Scientist: The target is a type 1 periplasmic binding fold superfamily protein from Owenweeksia hongkongensis.

Target sequence: MRGLFIIIVFSSLFSCSKDEDQLSEVPSLELISIGPNSVVQFEDSVVIRLAYEDGDGDLGGFPADSVNLFVVDNRNGVPFEFRIQELVPGGAEVPIKGTLSITLQNLFLTGNGSQENATFNIYAYDRAGNKSNVVKTPGVTVLE

Starting minibinder: QRIRDITLSASRDPFAGLGAEEAARALADRLGMRERIADKILAYLRENPDAIEEEPNRLILRVRIRV

Backbone model:
Amino acid sequence: MRGLFIIIVFSSLFSCSKDEDQLSEVPSLELISIGPNSVVQFEDSVVIRLAYEDGDGDLGGFPADSVNLFVVDNRNGVPFEFRIQELVPGGAEVPIKGTLSITLQNLFLTGNGSQENATFNIYAYDRAGNKSNVVKTPGVTVLE
Amino acid sequence: QRIRDITLSASRDPFAGLGAEEAARALADRLGMRERIADKILAYLRENPDAIEEEPNRLILRVRIRV
């Protein structure tokens, strides 16, 4: 009886080990909190706290005259613009995570009513030009 | 009806070439401010021209108005 040849084809489709390279270099944001729930226009500020993760540590450290974090007011599409400070001493390209606090000042009514509900879309860019996911906040009541 | 101390701050670049009052109007419009409130800010700035501060790269308005 002659021998049987078995050809085993090993598929290299297990490239899943390189998965998430884009995600590890793409910054991610998560809403921790936004408050207070209501503000008087021109008097009270809104504080937004965000958690961030960035696989290559380039979310902060933009030039002083640049902005890279945007808080878009969904009532009128107008962004509040912020610069994220250096998050890694010496600008090392290492994985980072932490928290940011952002204060929105000068909230005001945009229409003719006595109150409005403001929601915000939040995103940032890293120095490589990667855009984060978009965070959507709960509403804040803006009072006259 | 209360008097408020309002500070508005923005990059100067979008307002390059504008005089101080024109820049203040443009800033209020860019921020989506009600016309009534913007008019009060401009009236205040006309009476208080030192309330407009122009730093390198920034326009800052410090006003005290009834909103």

Colleague: All structures and binding changes here are computed predictions, not experimental observations.

Scientist: The first step changes the binder from L to R at position 8, in strand 1, where L8 has no steady target contact. What happens?

Colleague: The modelled interaction gets weaker, so the starting design remains the incumbent. The variant has no reliable placement on the target, which leaves the cause unclear.

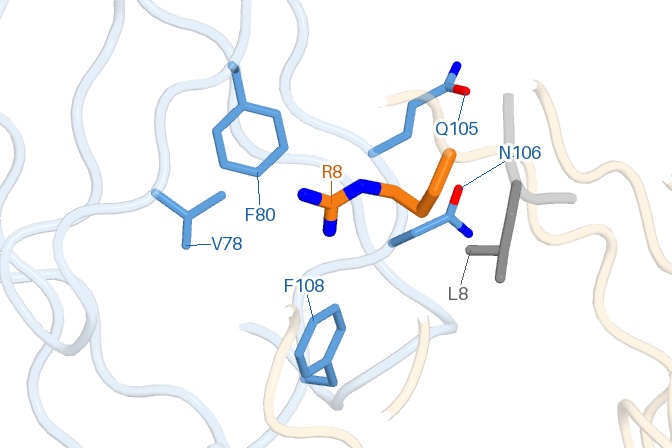
L to R at binder position 8 near target V78, F80 and F108, with the old side chain gray, the new one orange and target residues blue. Throughout, dashed lines are the polar contacts of just the one model drawn; a bond that most other predictions lack is treated as absent in the text.

Scientist: What about D to E at position 13, a loop residue with no lasting target contact?

Colleague: That is predicted to be helpful and becomes the incumbent. The longer E13 makes no steady contact either, so the contacts don't explain the gain.

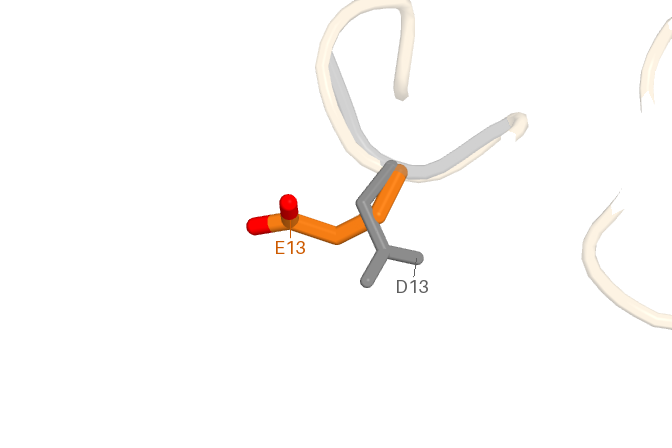
D to E at position 13, with the old binder laid onto the new pose and no target residue close enough to draw.

Scientist: Next come I to L at position 6 and T to H at position 7, in strand 1. I6 rests against target F42 and N106, and T7 makes a backbone hydrogen bond to N106.

Colleague: The pair is computed to be highly unfavorable and is dropped. No dependable pose emerges. Both old residues are beta-branched, which suits a strand, so losing that shape may matter, but the two effects can't be separated.

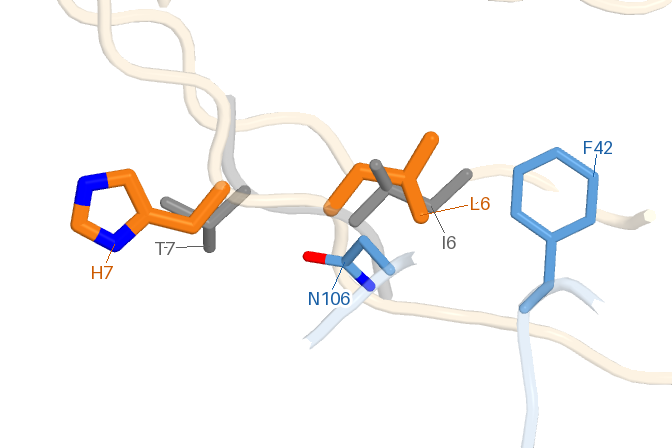
I to L at position 6 and T to H at position 7, with target F42 and N106.

Scientist: And L to R at position 8 with E13 in place? L8 now grazes target F108.

Colleague: It is much less likely to bind, by the model, and the incumbent stays. R8 lies against target F80, but that contact apparently isn't enough.

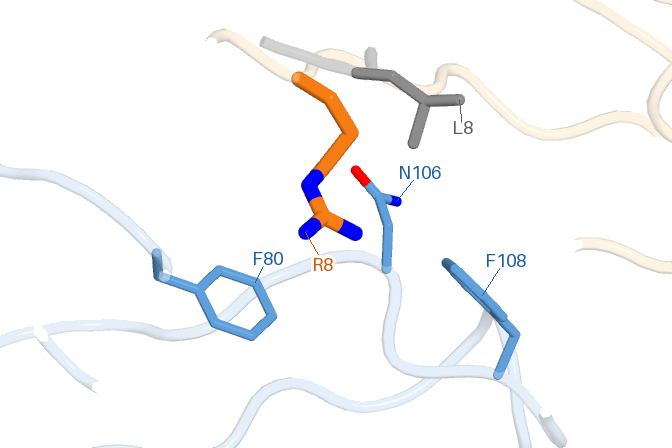
L to R at position 8, with target F80, N106 and F108.

Scientist: Suppose L to R at position 8 comes with D to E at position 50. L8 brushes target F108, while D50, in a loop, has no steady contact.

Colleague: Together they are predicted to be harmless, with no real gain, so neither is kept. R8 meets target F80 and hydrogen-bonds to the backbone of P79. Binder D5 gains a backbone hydrogen bond to target N106, and binder R58 meets target V67. E50 has no steady contact, so it may offset the cost of R8 indirectly.

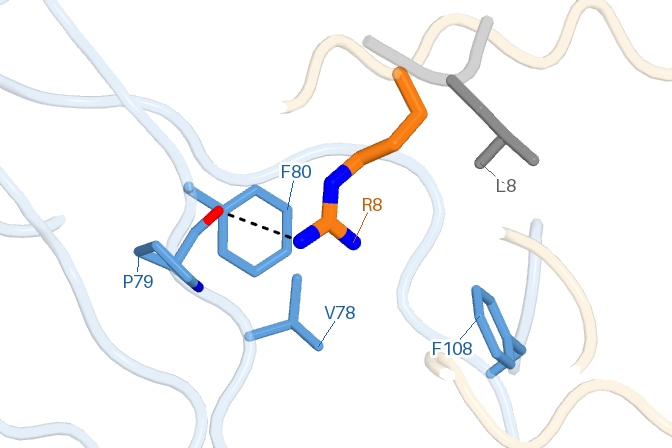
L to R at position 8, with target V78, P79, F80 and F108.

Scientist: How about I to M at position 6 with L to F at position 31? I6 touches target F42 and N106. L31, in helix 1, sits against target V78 and F108 and makes a backbone hydrogen bond to N76.

Colleague: The modelled interaction gets far weaker, and the incumbent holds. The pose is uncertain. Both replacements are hydrophobic, which suggests that shape matters too at one or both sites.

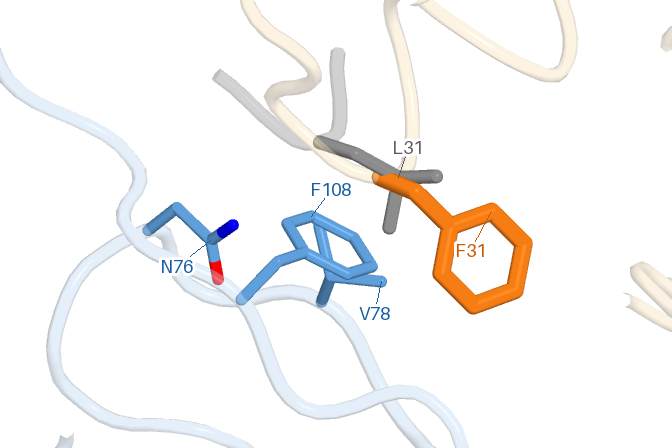
L to F at position 31, with target N76, V78 and F108.

Scientist: Now L to N at position 31 and R to F at position 34. L31 has those same contacts. R34, in a loop, lies along target L109 and N112, hydrogen-bonds to the backbone of G111 and G113, and forms a salt bridge with E144.

Colleague: These are predicted to be very harmful and are discarded. There is no trustworthy pose. N is polar for a hydrophobic patch, and F lacks the charge and hydrogen-bond donors of R, so either could be responsible.

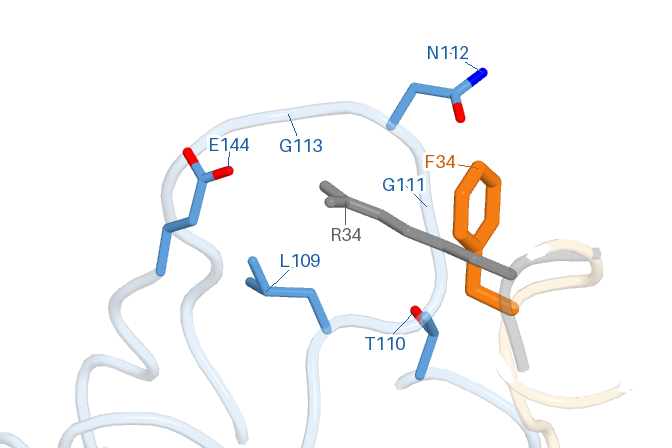
R to F at position 34, with target L109 through G113 and E144.

Scientist: What of L to R at position 8 with A to L at position 28? L8 skims target F108, and A28, in helix 1, has no steady contact.

Colleague: The modelled interaction gets stronger, and both changes enter the incumbent. R8 again reaches target F80 and the P79 backbone, and binder M33 gains contact with target F42. L28 makes no steady target contact. Since R8 without it fares poorly, L28 may help by adjusting the binder's own packing.

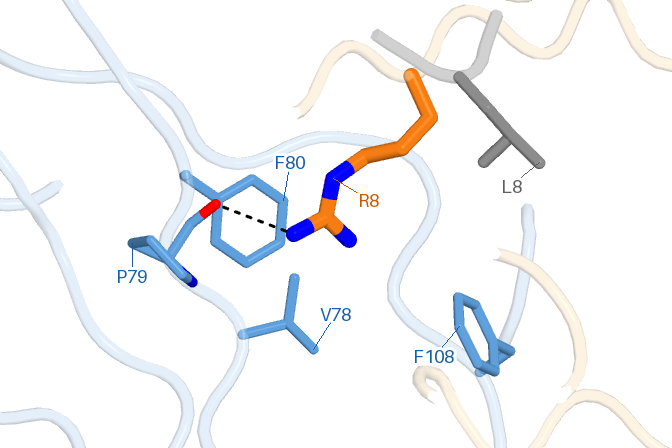
L to R at position 8, with target V78, P79, F80 and F108.

Scientist: Then M to Y at position 33? This loop residue nestles against target F42 and F108.

Colleague: By the model, that design is far less likely to bind, so M33 stays. Y33 touches both rings, but binder R8 and L31 lose their hydrogen bonds to target P79 and N76, and binder R34 loses contact with target L109. A bulky, rigid ring probably displaces its neighbors where flexible M fits.

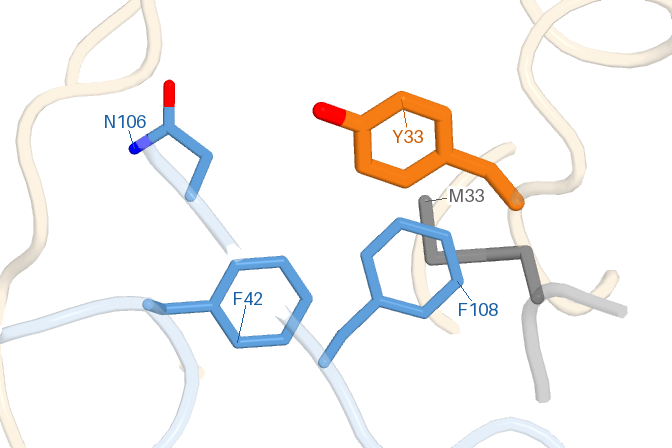
M to Y at position 33, with target F42, N106 and F108.

Scientist: What does E to A at position 13 do, given that E13 has no steady contact?

Colleague: It is computed to be neutral, and the incumbent keeps E13. A13 doesn't engage the target either, so the charge seems dispensable.

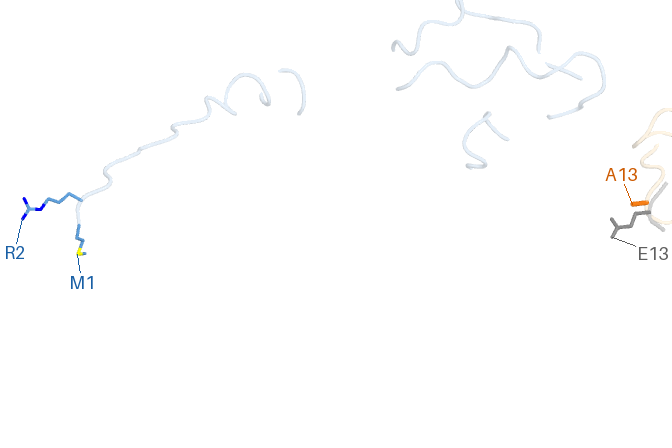
E to A at position 13, with target M1 and R2.

Scientist: And A to R at position 10, in strand 1? A10 only just reaches target E81.

Colleague: That is computed to be unfavorable and isn't kept. R10 merely brushes target V78, P79 and E81, forming no salt bridge. Binder S11 gains a hydrogen bond to E81, but binder R30 loses contact with V78. The long side chain may crowd this edge.

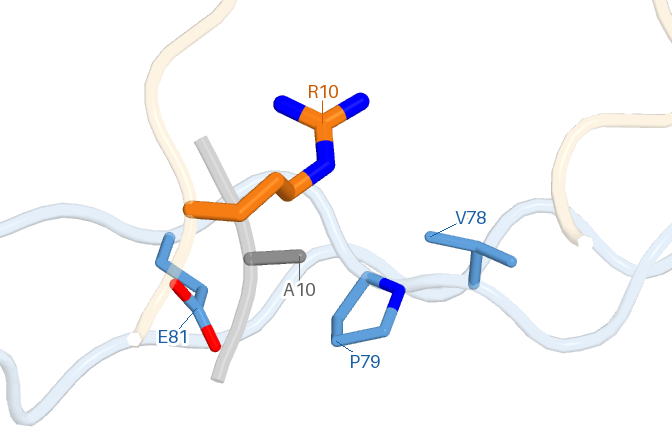
A to R at position 10, with target V78, P79 and E81.

Scientist: Next is K for R in strand 1: R to K at position 4. R4 touches target F42 and E43, with a hydrogen bond to the F42 backbone and a salt bridge to E43.

Colleague: The modelled interaction is about as strong, and R4 stays. K4 touches both residues without either bond, suggesting those bonds add little.

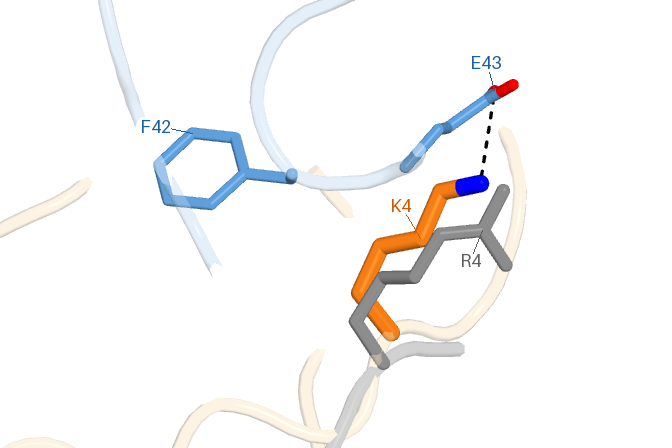
R to K at position 4, with target F42 and E43.

Scientist: How do R to N at position 30 and R to P at position 58 fare? R30, in helix 1, leans on target V78. R58, in strand 3, touches target V67 and forms a salt bridge with E81.

Colleague: They are predicted to be severely harmful, so the incumbent stands. No convincing pose is found. P removes the charge and a backbone hydrogen-bond donor, which could disrupt the strand, but N30 may share the blame.

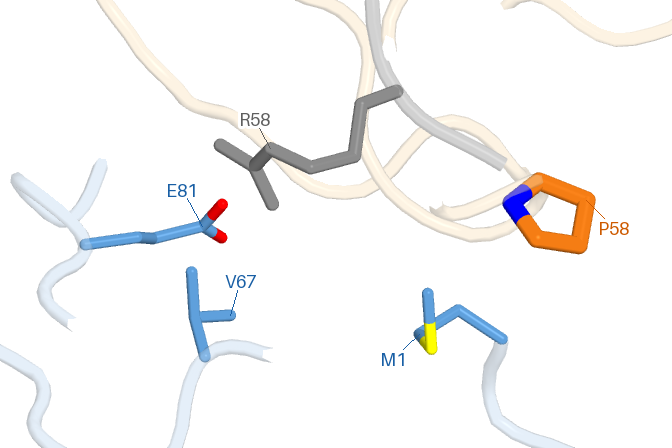
R to P at position 58, with the variant laid onto the earlier design's pose, beside target M1, V67 and E81.

Scientist: What about V to T at position 67? The binder's V67, in strand 3, touches target F42.

Colleague: It is predicted to be harmless, though not adopted. T67 keeps the contact, probably because it has nearly the same branched shape.

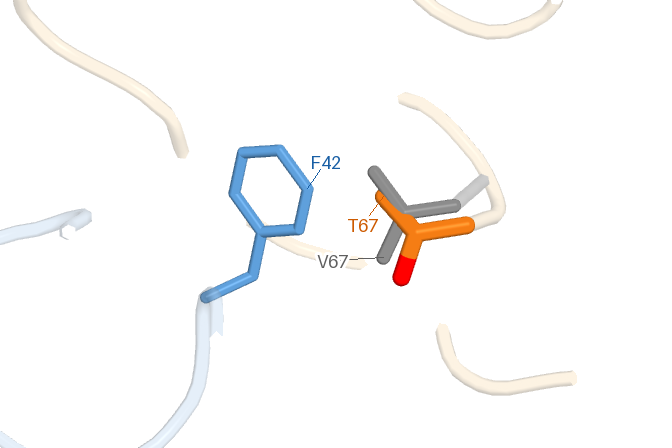
V to T at position 67, with target F42.

Scientist: And E to D at position 13, restoring the original residue? E13 still has no steady contact.

Colleague: The design is about as likely to bind, by the model, and E13 stays. D13 makes no steady contact either. The earlier benefit of E evidently doesn't hold in every background.

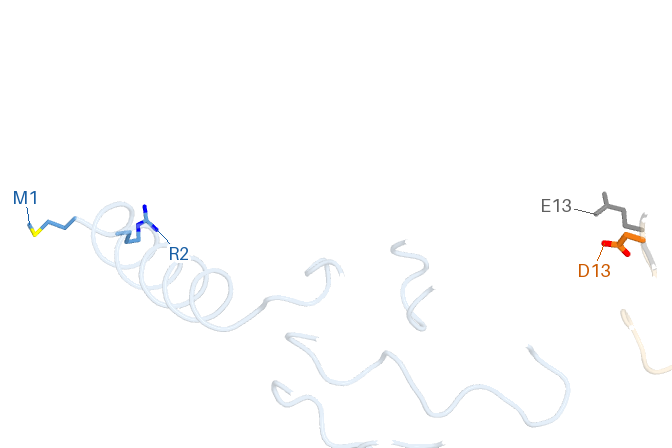
E to D at position 13, with target M1 and R2.

Scientist: Now I to L at position 3, a strand 1 residue without a steady target contact.

Colleague: This is computed to be favorable, giving a new incumbent. L3 also stays off the target, so the contacts offer no explanation.

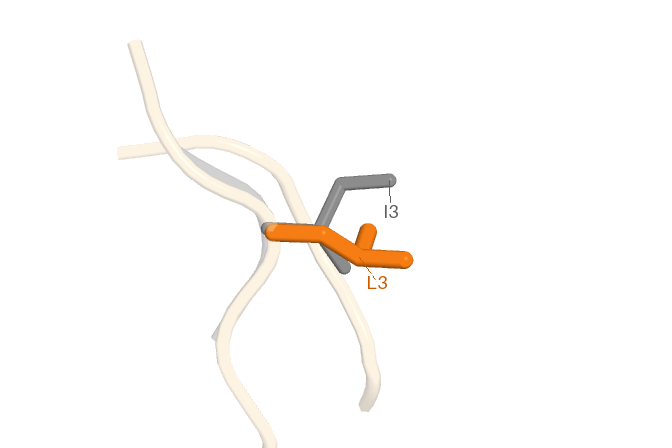
I to L at position 3, with no target residue close enough to draw.

Scientist: What about R to K at position 34? R34 touches target L109 and N112, bonds to the G111 and G113 backbone, and pairs with E144.

Colleague: The modelled interaction gets weaker, so R34 is retained. K34 keeps only the hydrogen bond to G111. Charge alone seems insufficient, as the broad guanidinium group of R can span partners that the amine of K misses.

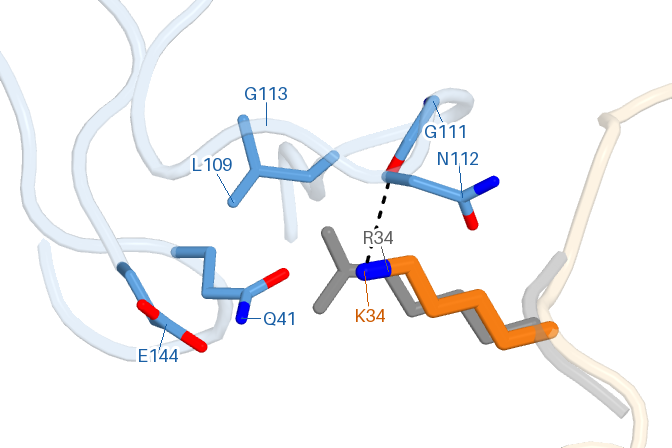
R to K at position 34, with target Q41, L109, G111, N112, G113 and E144.

Scientist: Take R to L at position 8 with L to A at position 31. R8 engages target P79 and F80, and L31 engages target N76, V78 and F108.

Colleague: That combination is much less likely to bind, by the model, and is set aside. L8 only grazes F108. A31 keeps the backbone hydrogen bond to N76 and touches F108, but misses V78. Losses at either site could account for the drop.

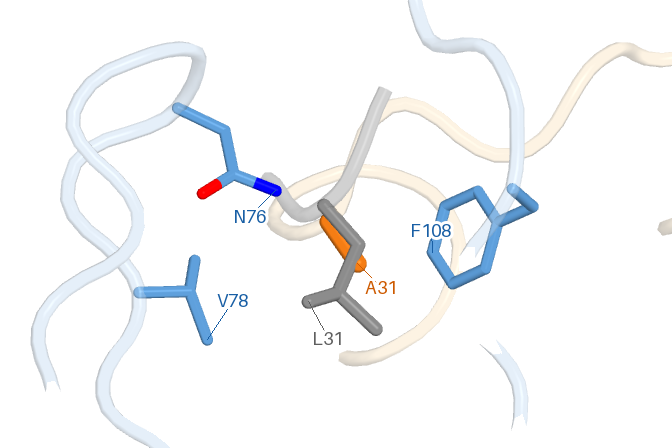
L to A at position 31, with target N76, V78 and F108.

Scientist: And R to I at position 30, where R30 rests on target V78?

Colleague: The modelled interaction hardly shifts, and the incumbent is unchanged. I30 also rests on V78, suggesting that this contact relies on hydrocarbon more than charge.

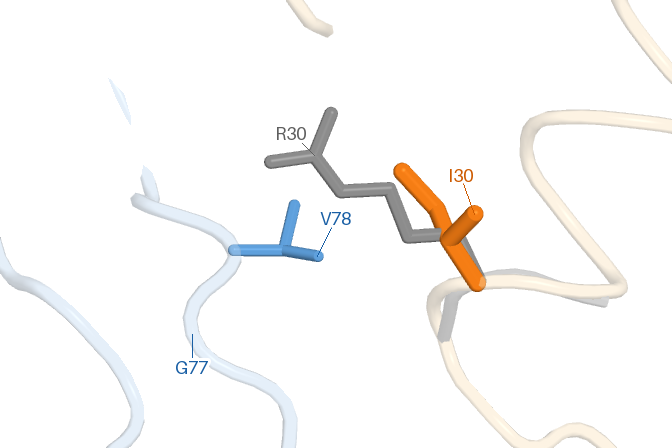
R to I at position 30, with target G77 and V78.

Scientist: Which design is best overall?

Colleague: The incumbent, with I to L at position 3, L to R at position 8, D to E at position 13 and A to L at position 28. Its interface is confidently modelled, and it is predicted to bind far more strongly than the start.

Final sequence: QRLRDITRSASREPFAGLGAEEAARALLDRLGMRERIADKILAYLRENPDAIEEEPNRLILRVRIRV

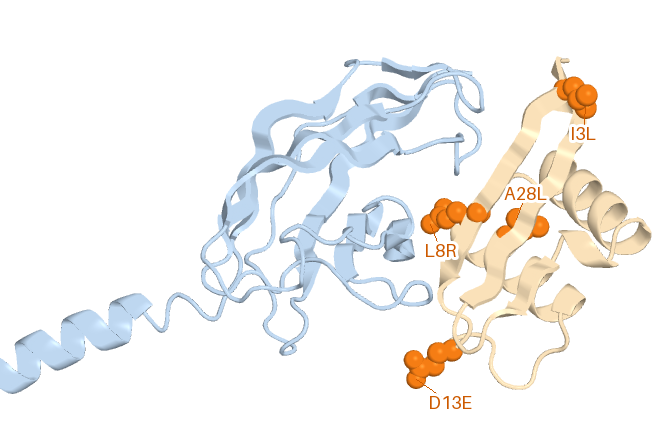
The whole final complex, with the target pale blue, the binder pale orange and side chains that differ from the start as orange spheres.

Scientist: So what does this target want from a binder?

Colleague: The predictions favor well-fitted hydrophobic side chains around target F42, V78 and F108, supplied by binder I6, L31, M33, I37 and V67. They favor R at binder position 34 for the target's G111 to G113 loop and E144. Binder T7 makes a backbone hydrogen bond to target N106, and binder R58 pairs with target E81, though neither is changed in isolation. Binder R8 reaches target P79 and F80, but improves the prediction only alongside L28.

Binder positions 4, 30 and 67 tolerate K, I and T respectively, each preserving its packing. The predictions argue against Y at 33, R at 10 and K at 34. They also suggest caution about replacing I6 or L31, or putting P in strand 3, although that evidence comes only from paired changes.